The target is a HigA-family addiction module antidote protein from Cryosericum.

Target sequence: MNTLHEPTPGEILKSEFLDAYGITAYRLARDAKLPPTRVSEIIHGKRSISLDTARRLSRYFGTTVSFWMNLQVQYDLLTTDPKVKREIARITPVTSVAPTKRDRPAGSTGFPILGLP

Starting antibody Fv, with heavy (H:) and light (L:) chains each numbered sequentially: VH: EVQLQESGPSLVKPSQTLSLTCSVTGDSVTKKRWSWIRKFPGNKLEYMGYINLKGSTFYHPSLKSRISITRDTSKNQYYLQLNSVTTEDTATYYCASGPFIVWGAGTTVTVSS VL: DIVLTQSPATLSVTPGDSVSLSCRASQSVNGLLHWYQQKSHESPRLLIKYASILESGIPSRFSGSGSGTDFTLSINSVETEDFGMYFCQQLLGSPYTFGGGTKLEIK

Predicted complex (target, then binder):
């Protein structure tokens, strides 16, 4: 890892497991019984690590399954599209939908009061 | 059995270039990542950089202007070169395998007039 | 740089005690954290890789736990050969960084 961006789980697999140990992607695919295209796509950041893949990697490398799943979850959390984040922020929590509503006439003071319905 | 051994001068004068060799036996310098680490007086460890299986390097940003890591595949060795040293570069220097399983014994380098 | 803070700086124990050493990261390193032992006049020895994986040849009295920012190295029933320095290292952020170490010494 020598970048400032959040590394993909595939970059971590390539750097800290394959390159560090001197294991080729071909050998990984063969010995962990993974499709070679899946391995290639994960390494290049085009495919996430599924639970099936995590189980096979954990058996092959002697990790826990959760090690791989947590790498993927943390990557997904840190790289969520800002547009999606903004959409989610507009969801009203169920505990704040109580029947109280405040309206403010447009233009009277120049500032709307931010409220949730 | 993989073994790593550092060699080079124990004393270097300020402003000179520190050059160290890591000799690798039982594995290949072209088949995985190989690292340099140093330990300062006071037990502070610093990761210096690596050379990977394709010959690409990574360098600690604070050293980037002064450091070079290279290899010689015919001798199965890799090298650290650190230019323009100061007394702050006095440390024990280690080479290590990519997964950090095997370390060399370390070589102490003193930078002093 | 990701700062790793190890505590305590020194831990004095009697052989047979069980101990825990702490490593806290300034930001999440997920599970990309290694633990090393270094005795006087020796090179570092990898004990635990990726937070919880015991390296081959390391006694089972050593174990690692934690994820994210808080990590623990545990030694169940300390033996006399266990005294020395212990370091953590993170491998997520560039550059890799080490903690300042914990000295495990005989009481």
């Amino acid at each position: 890892m020598n970048t400032l961006h959040e590394p993909t789980p595939g970059e971590i697999l390539k750097s800290e497991f394959l390159d560090a140990y001197g294991i080729t992607a071909y050998r990984l695919a063969r010995d962990a019984k993974l499709p070679p295209t899946r391995v290639s796509e994960i390494i290049h950041g085009k495919r996430s690590i599924s639970l099936d893949t995590a189980r096979r990697l954990s058996r092959y490398f002697g990790t826990t399954v959760s090690f791989w799943m947590n790498l993927q979850v943390q990557y997904d959390l840190l790289t969520t599209d800002p547009k999606v984040k903004r959409e989610i922020a507009r969801i009203t929590p169920v505990t704040s939908v109580a029947p109280t509503k405040r309206d403010r006439p447009a233009g009277s003071t120049g500032f709307p009061i931010l409220g949730l319905p | 059995e993989v073994q790593l051994q550092e060699s080079g001068p124990s004393l270097v004068k300020p402003s000179q270039t520190l050059s160290l060799t890591c000799s690798v036996t039982g594995d290949s310098v072209t088949k995985k990542r190989w690292s340099w680490i140093r330990k300062f007086p006071g037990n502070k460890l610093e990761y210096m950089g690596y050379i990977n299986l394709k010959g690409s390097t990574f360098y600690h940003p604070s050293l980037k202007s002064r450091i070079s890591i290279t290899r010689d595949t015919s001798k199965n060795q890799y090298y650290l070169q650190l230019n323009s040293v100061t007394t702050e570069d006095t440390a024990t220097y280690y080479c290590a395998s990519g997964p950090f399983i095997v370390w060399g014994a370390g070589t102490t380098v003193t930078v002093s007039s | 740089d990701i700062v790793l803070t190890q505590s305590p700086a020194t831990l004095s124990v009697t052989p047979g005690d069980s101990v825990s050493l702490s490593c806290r990261a300034s930001q999440s390193v997920n599970g990309l954290l290694h633990w090393y032992q270094q005795k006087s006049h020796e090179s570092p020895r990898l004990l635990i890789k990726y937070a919880s994986i015991l390296e081959s040849g390391i006694p089972s009295r050593f174990s690692g736990s934690g994820s994210g920012t808080d990590f623990t190295l545990s030694i169940n029933s300390v033996e006399t050969e266990d005294f020395g320095m212990y370091f953590c290292q993170q491998l997520l952020g560039s550059p890799y960084t080490f903690g300042g170490g914990t000295k495990l010494e005989i009481k």

All structures and outcomes here are computed predictions, and no binding was measured.

Problem: H:K31 and H:G98 only graze target G22 and A20, respectively. Do H:K31→H and H:G98→L damage the predicted interface?

Solution: Yes, predicted binding suffers greatly, and no reliable binding pose emerges. Leucine may not fit where glycine sat in CDR-H3, though the two mutations cannot be judged separately.

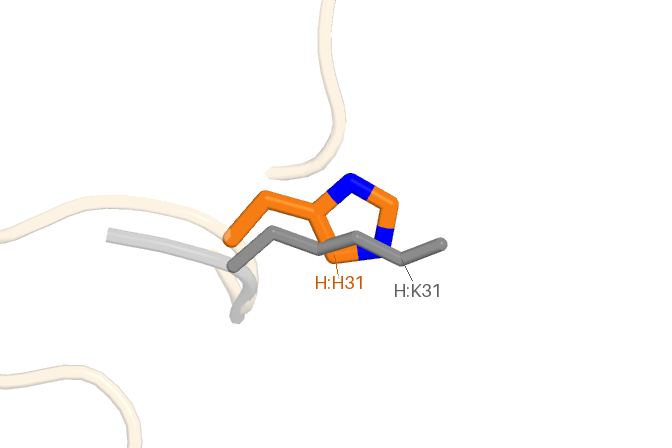
H:K31→H overlaid on the earlier pose, with the old side chain gray and the new one orange; target residues, blue in other close-ups, are too distant to appear. These views use one predicted model apiece and draw its polar contacts as dashes; the description keeps to bonds found in a majority of the models.

Problem: L:G31 brushes target F67, L:L92 rests against target I12, and L:Y96 hydrogen-bonds to target E16. With L:G31→V, L:L92→V and L:Y96→W, would the modelled binder hold on more firmly?

Solution: No, it is predicted to hold far less firmly, and its placement becomes uncertain. One plausible cause is that tryptophan lacks the hydroxyl that tyrosine offers to the E16 carboxylate.

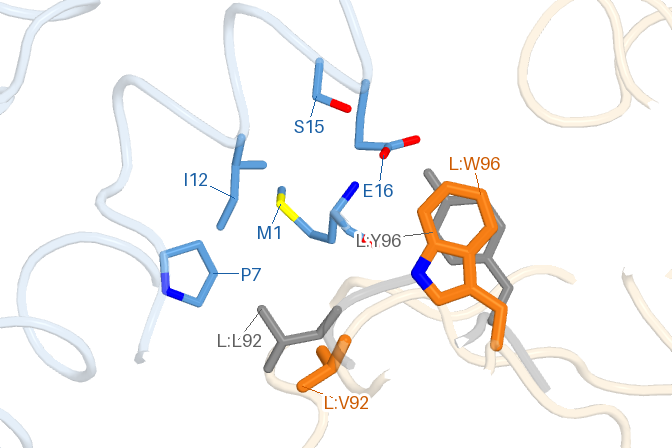
L:Y96→W and L:L92→V overlaid on the earlier pose, near target P7, I12, S15 and E16.

Problem: H:P99 lies against target A20 and Y21, while L:Y96 bonds to target E16. Is H:P99→L with L:Y96→F expected to be affinity-enhancing, affinity-reducing or neutral?

Solution: Strongly affinity-reducing, in the prediction, with no dependable pose. Phenylalanine keeps the ring but drops the hydroxyl, again suggesting that the E16 bond matters, although leucine could also crowd CDR-H3.

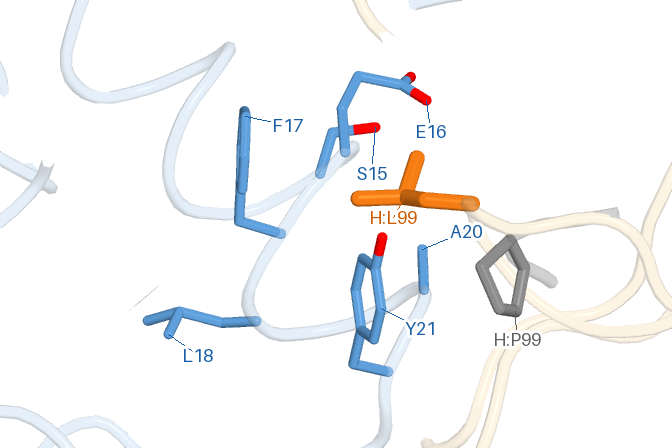
H:P99→L overlaid on the earlier pose, near target E16, F17, A20 and Y21.

Problem: H:R33 forms a salt bridge with target E16, hydrogen-bonds to S15 and the D19 backbone, and touches A20. L:L92 meets target I12. Is predicted binding better or worse after H:R33→G and L:L92→I?

Solution: Much worse, apparently. The binder cannot be placed with confidence, probably because glycine supplies neither the charge nor the reach of arginine.

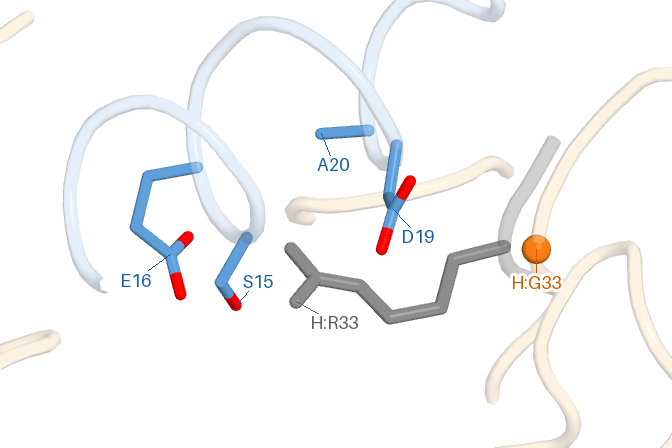
H:R33→G overlaid on the earlier pose, with target S15, E16, D19 and A20.

Problem: H:F58 in CDR-H2 has no consistent target contact, and L:L32 in CDR-L1 touches target I12. If built, would a design with H:F58→V and L:L32→I be expected to beat the best design so far?

Solution: Probably not; it is predicted to fall short. L:I32 reaches target F67 as well as I12, and H:V58 stays out of contact, so the contacts do not explain the decline.

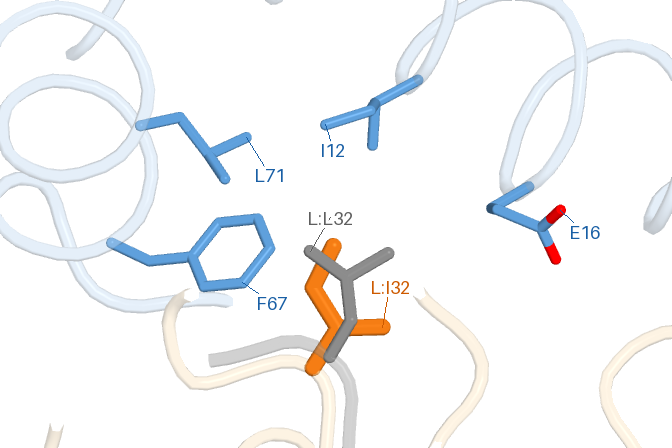
L:L32→I with target I12, E16, F67 and L71.

Problem: H:G98 skims target A20, and L:L91 presses against target E16. Can I order H:G98→D with L:L91→P without expecting to lose binding?

Solution: No, predicted binding drops sharply. H:D98 still only skims A20, L:P91 hardly reaches E16, and H:K32 loses its contact with target Y21. Proline may distort CDR-L3, while aspartate may be unwelcome near an acidic target helix.

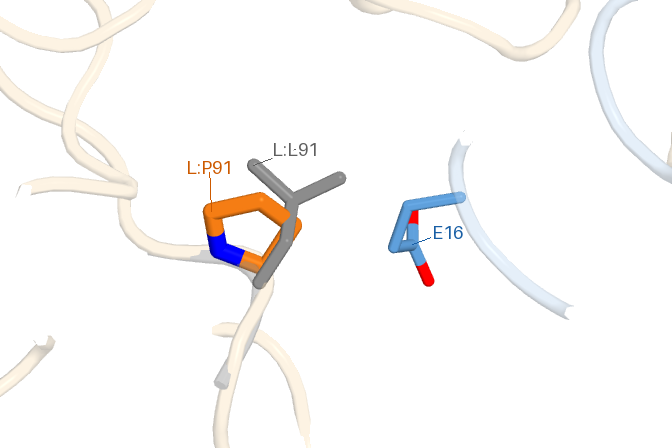
L:L91→P beside target E16.

Problem: H:R33 engages target S15, E16, D19 and A20, L:G31 grazes target F67, and L:I53 sits against target T63. Do H:R33→G, L:G31→M and L:I53→Y harm the modelled interface?

Solution: Yes, binding is expected to suffer badly, and no trustworthy pose remains. Losing the arginine salt bridge is again a likely cause, though the two bulkier light-chain residues may contribute.

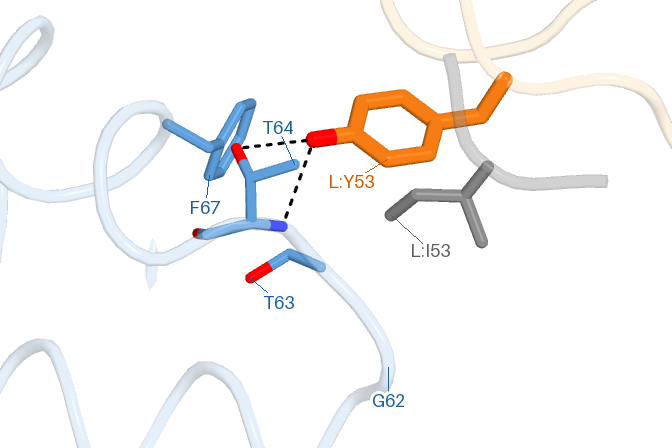
L:I53→Y with target G62, T63, T64 and F67.

Problem: In CDR-H1, H:K32 lies against target Y21, and H:R33 grips target E16 and its neighbours. Would H:K32→W and H:R33→V give a firmer predicted hold?

Solution: No, the predicted hold is far weaker. The binder adopts a different pose, with H:W32 against target T3, L4, H5 and E6, and H:V33 against target E6 and L78. Without arginine, the loop may lose what locates it on the acidic helix.

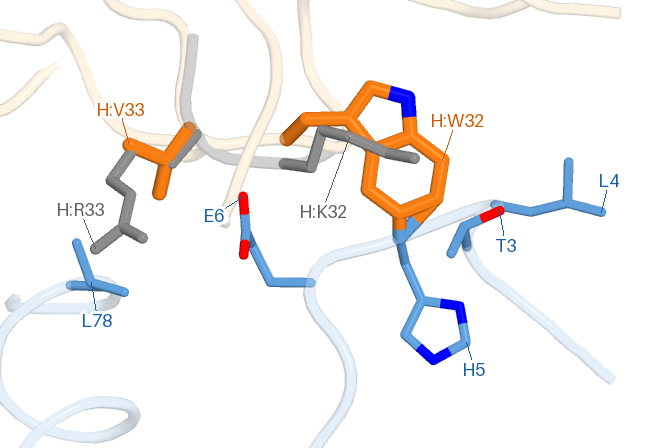
H:K32→W and H:R33→V, with the old binder overlaid on the new pose, near target T3, L4, H5, E6 and L78.

Problem: H:P99 contacts target A20 and Y21, while H:I101 and L:S28 lightly touch target Y21 and Q74, respectively. Classify H:P99→E, H:I101→P and L:S28→Y together as raising, lowering or preserving predicted affinity.

Solution: They lower predicted affinity substantially. H:E99 keeps Y21 and makes a backbone hydrogen bond with A20, L:Y28 rests on Q74, and L:L32 gains target E16, but H:P101 has no lasting contact. These contacts hardly explain the drop; moving proline within CDR-H3 may strain the loop.

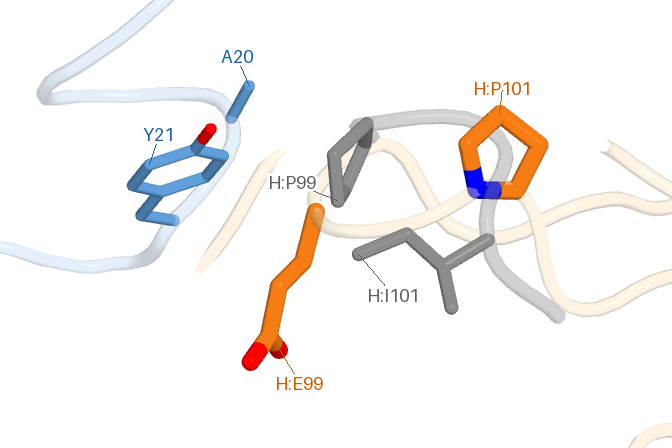
H:P99→E and H:I101→P with target A20 and Y21.

Problem: H:F58 makes no regular target contact, and L:L92 in CDR-L3 touches target I12. Would the modelled binder bind better or worse after H:F58→E and L:L92→Y?

Solution: Better, by prediction, and this replaces the starting Fv as the best design so far. L:Y92 hydrogen-bonds to target E6 and lies against P7, I12 and L71, while L:L32 gains target E16. H:E58 stays out of contact, so tyrosine is the likelier contributor, its ring covering a nonpolar patch and its hydroxyl reaching the polar rim.

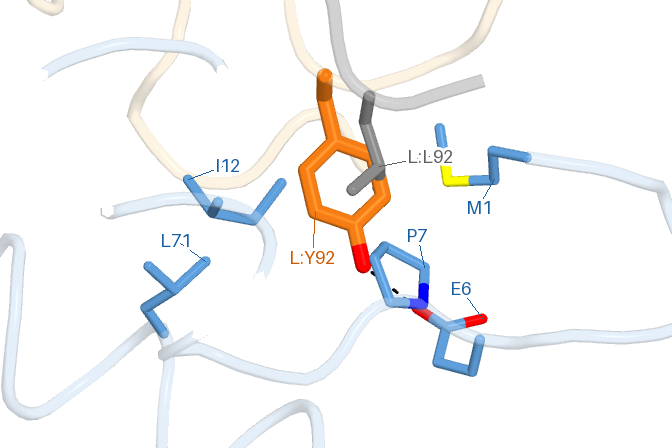
L:L92→Y with target M1, E6, P7, I12 and L71.

Problem: L:Y50 now contacts target F17, T63 and F67 and hydrogen-bonds to Y21, while L:L91 just brushes target E16. Would L:Y50→F with L:L91→Y be expected to outdo the best design so far?

Solution: Probably not; predicted binding falls far short, with no reliable pose. Phenylalanine cannot make the hydroxyl's hydrogen bond, and tyrosine at L:91 may crowd the region around E16.

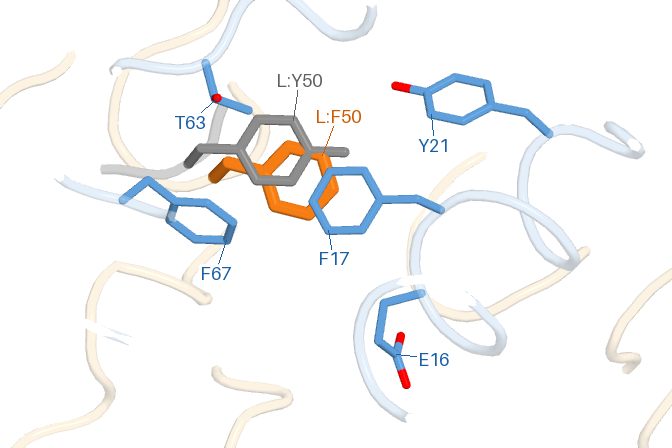
L:Y50→F with target E16, F17, Y21, T63 and F67.

Problem: H:K32 touches target Y21, and L:Y92 bonds to target E6 while covering P7, I12 and L71. Can I order H:K32→F and the reversion L:Y92→L without a predicted loss of binding?

Solution: No, computed binding drops steeply. H:F32 keeps Y21, but L:L92 retains only P7. H:R33 also loses its hydrogen bonds to target S15 and D19, and L:N30 leaves target Q74. This supports a role for the tyrosine, although H:K32→F may share the blame.

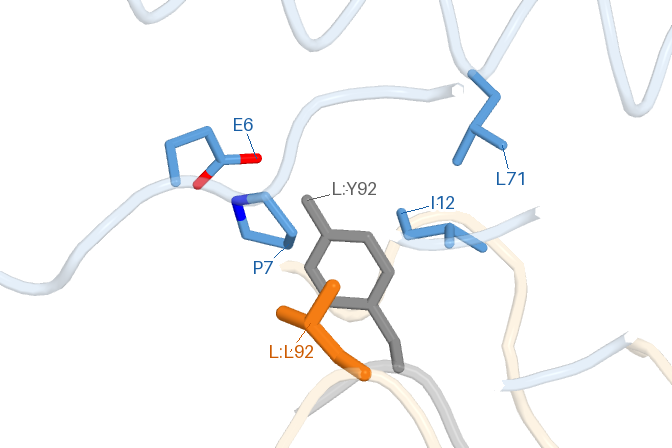
L:Y92→L with target E6, P7, I12 and L71.

Problem: H:G98 and L:S52 make only glancing contact with target A20 and T64, respectively. Do H:G98→Y and L:S52→T damage the predicted interface?

Solution: Yes, predicted binding suffers severely, leaving the pose unresolved. Every replacement of H:G98 so far accompanies a large loss, suggesting a need for glycine's small size or flexibility, though none is tested alone.

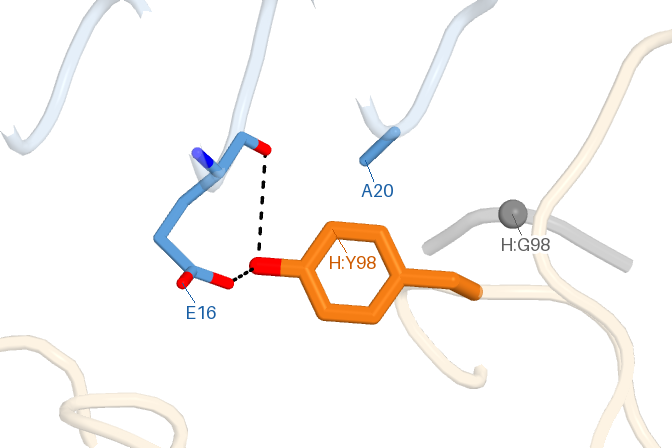
H:G98→Y with target E16 and A20.

Problem: H:L53 in CDR-H2 rests against target D19, and H:I101 in CDR-H3 now lies against target Y21. With H:L53→S and H:I101→E, would the modelled binder hold on more firmly?

Solution: Yes, a firmer hold is predicted, and both mutations are kept. Neither new residue contacts the target consistently. However, H:N52 now touches and hydrogen-bonds to D19, and H:R33 trades its backbone bond with D19 for a salt bridge. Removing leucine may let these polar partners reach the carboxylate; the contribution of H:E101 is unclear.

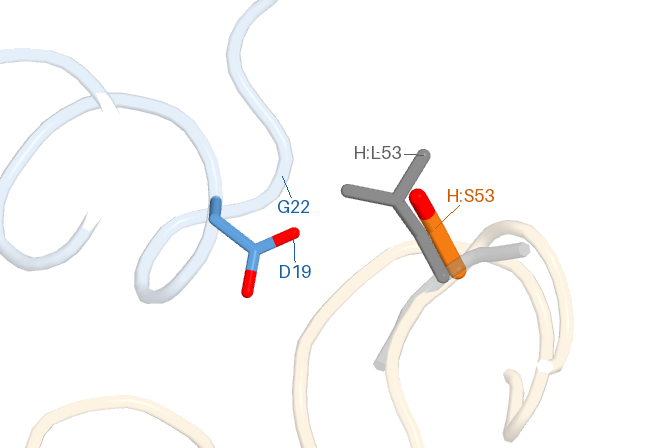
H:L53→S with target D19 and G22.

Problem: H:K31 grazes target Y21 and G22, H:P99 contacts target Y21, and L:N30 meets target L71 and Q74. Is the combination of H:K31→S, H:P99→A and L:N30→V predicted to be affinity-enhancing, affinity-reducing or neutral?

Solution: Affinity-enhancing, as modelled, and all three are kept. H:S31 brushes G22, H:A99 retains Y21, and L:V30 adds target N70 to L71 and Q74, while L:S28 gains hydrogen bonds to Q74. At target D19, H:R33 returns from salt bridge to backbone bond, and H:N52 lets go. Compact, nonpolar valine may seat CDR-L1 better against the target helix, but its effect is not isolated.

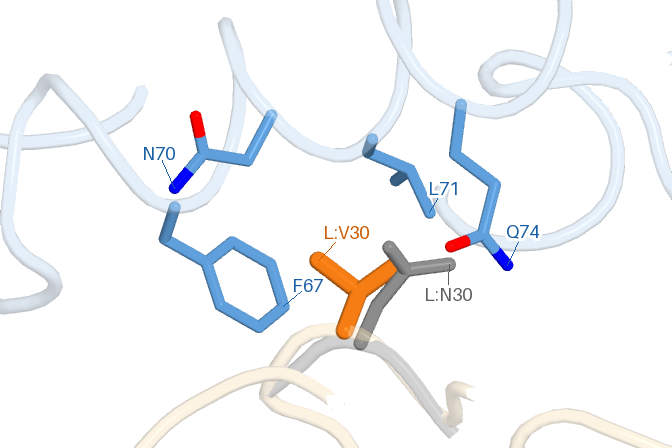
L:N30→V with target F67, N70, L71 and Q74.

The best design overall carries H:K31→S, H:L53→S, H:F58→E, H:P99→A, H:I101→E, L:N30→V and L:L92→Y. It has a confidently modelled interface and is predicted to bind far better than the starting Fv.

Final sequences: VH: EVQLQESGPSLVKPSQTLSLTCSVTGDSVTSKRWSWIRKFPGNKLEYMGYINSKGSTEYHPSLKSRISITRDTSKNQYYLQLNSVTTEDTATYYCASGAFEVWGAGTTVTVSS VL: DIVLTQSPATLSVTPGDSVSLSCRASQSVVGLLHWYQQKSHESPRLLIKYASILESGIPSRFSGSGSGTDFTLSINSVETEDFGMYFCQQLYGSPYTFGGGTKLEIK

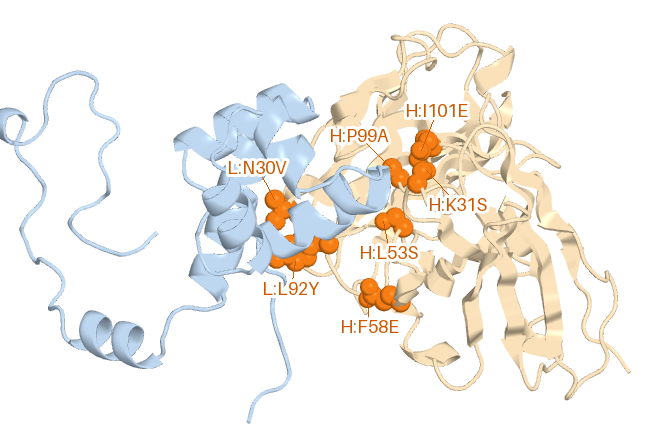
The final complex, with the target pale blue, the binder pale orange and the side chains that differ from the start as orange spheres.

Against this target, the predictions favor a binder that surrounds target E16 with complementary groups: arginine at H:33 for a salt bridge, tyrosines at L:96 and L:50 for hydrogen bonds, and leucines at L:32 and L:91 for packing. The ring of L:Y50 also covers target F17 and F67, while H:K32 and a compact residue at H:99 meet target Y21.

They also favor extending the light chain's contact toward target E6, P7, L71 and Q74, with tyrosine at L:92, valine at L:30 and serine at L:28. A small polar residue appears to suit H:53, near target D19.

The predictions argue against removing H:R33 or the tyrosine hydroxyls, enlarging H:G98 or L:G31, and putting proline or tyrosine at L:91. Because every design changes several residues at once, each of these preferences remains an inference.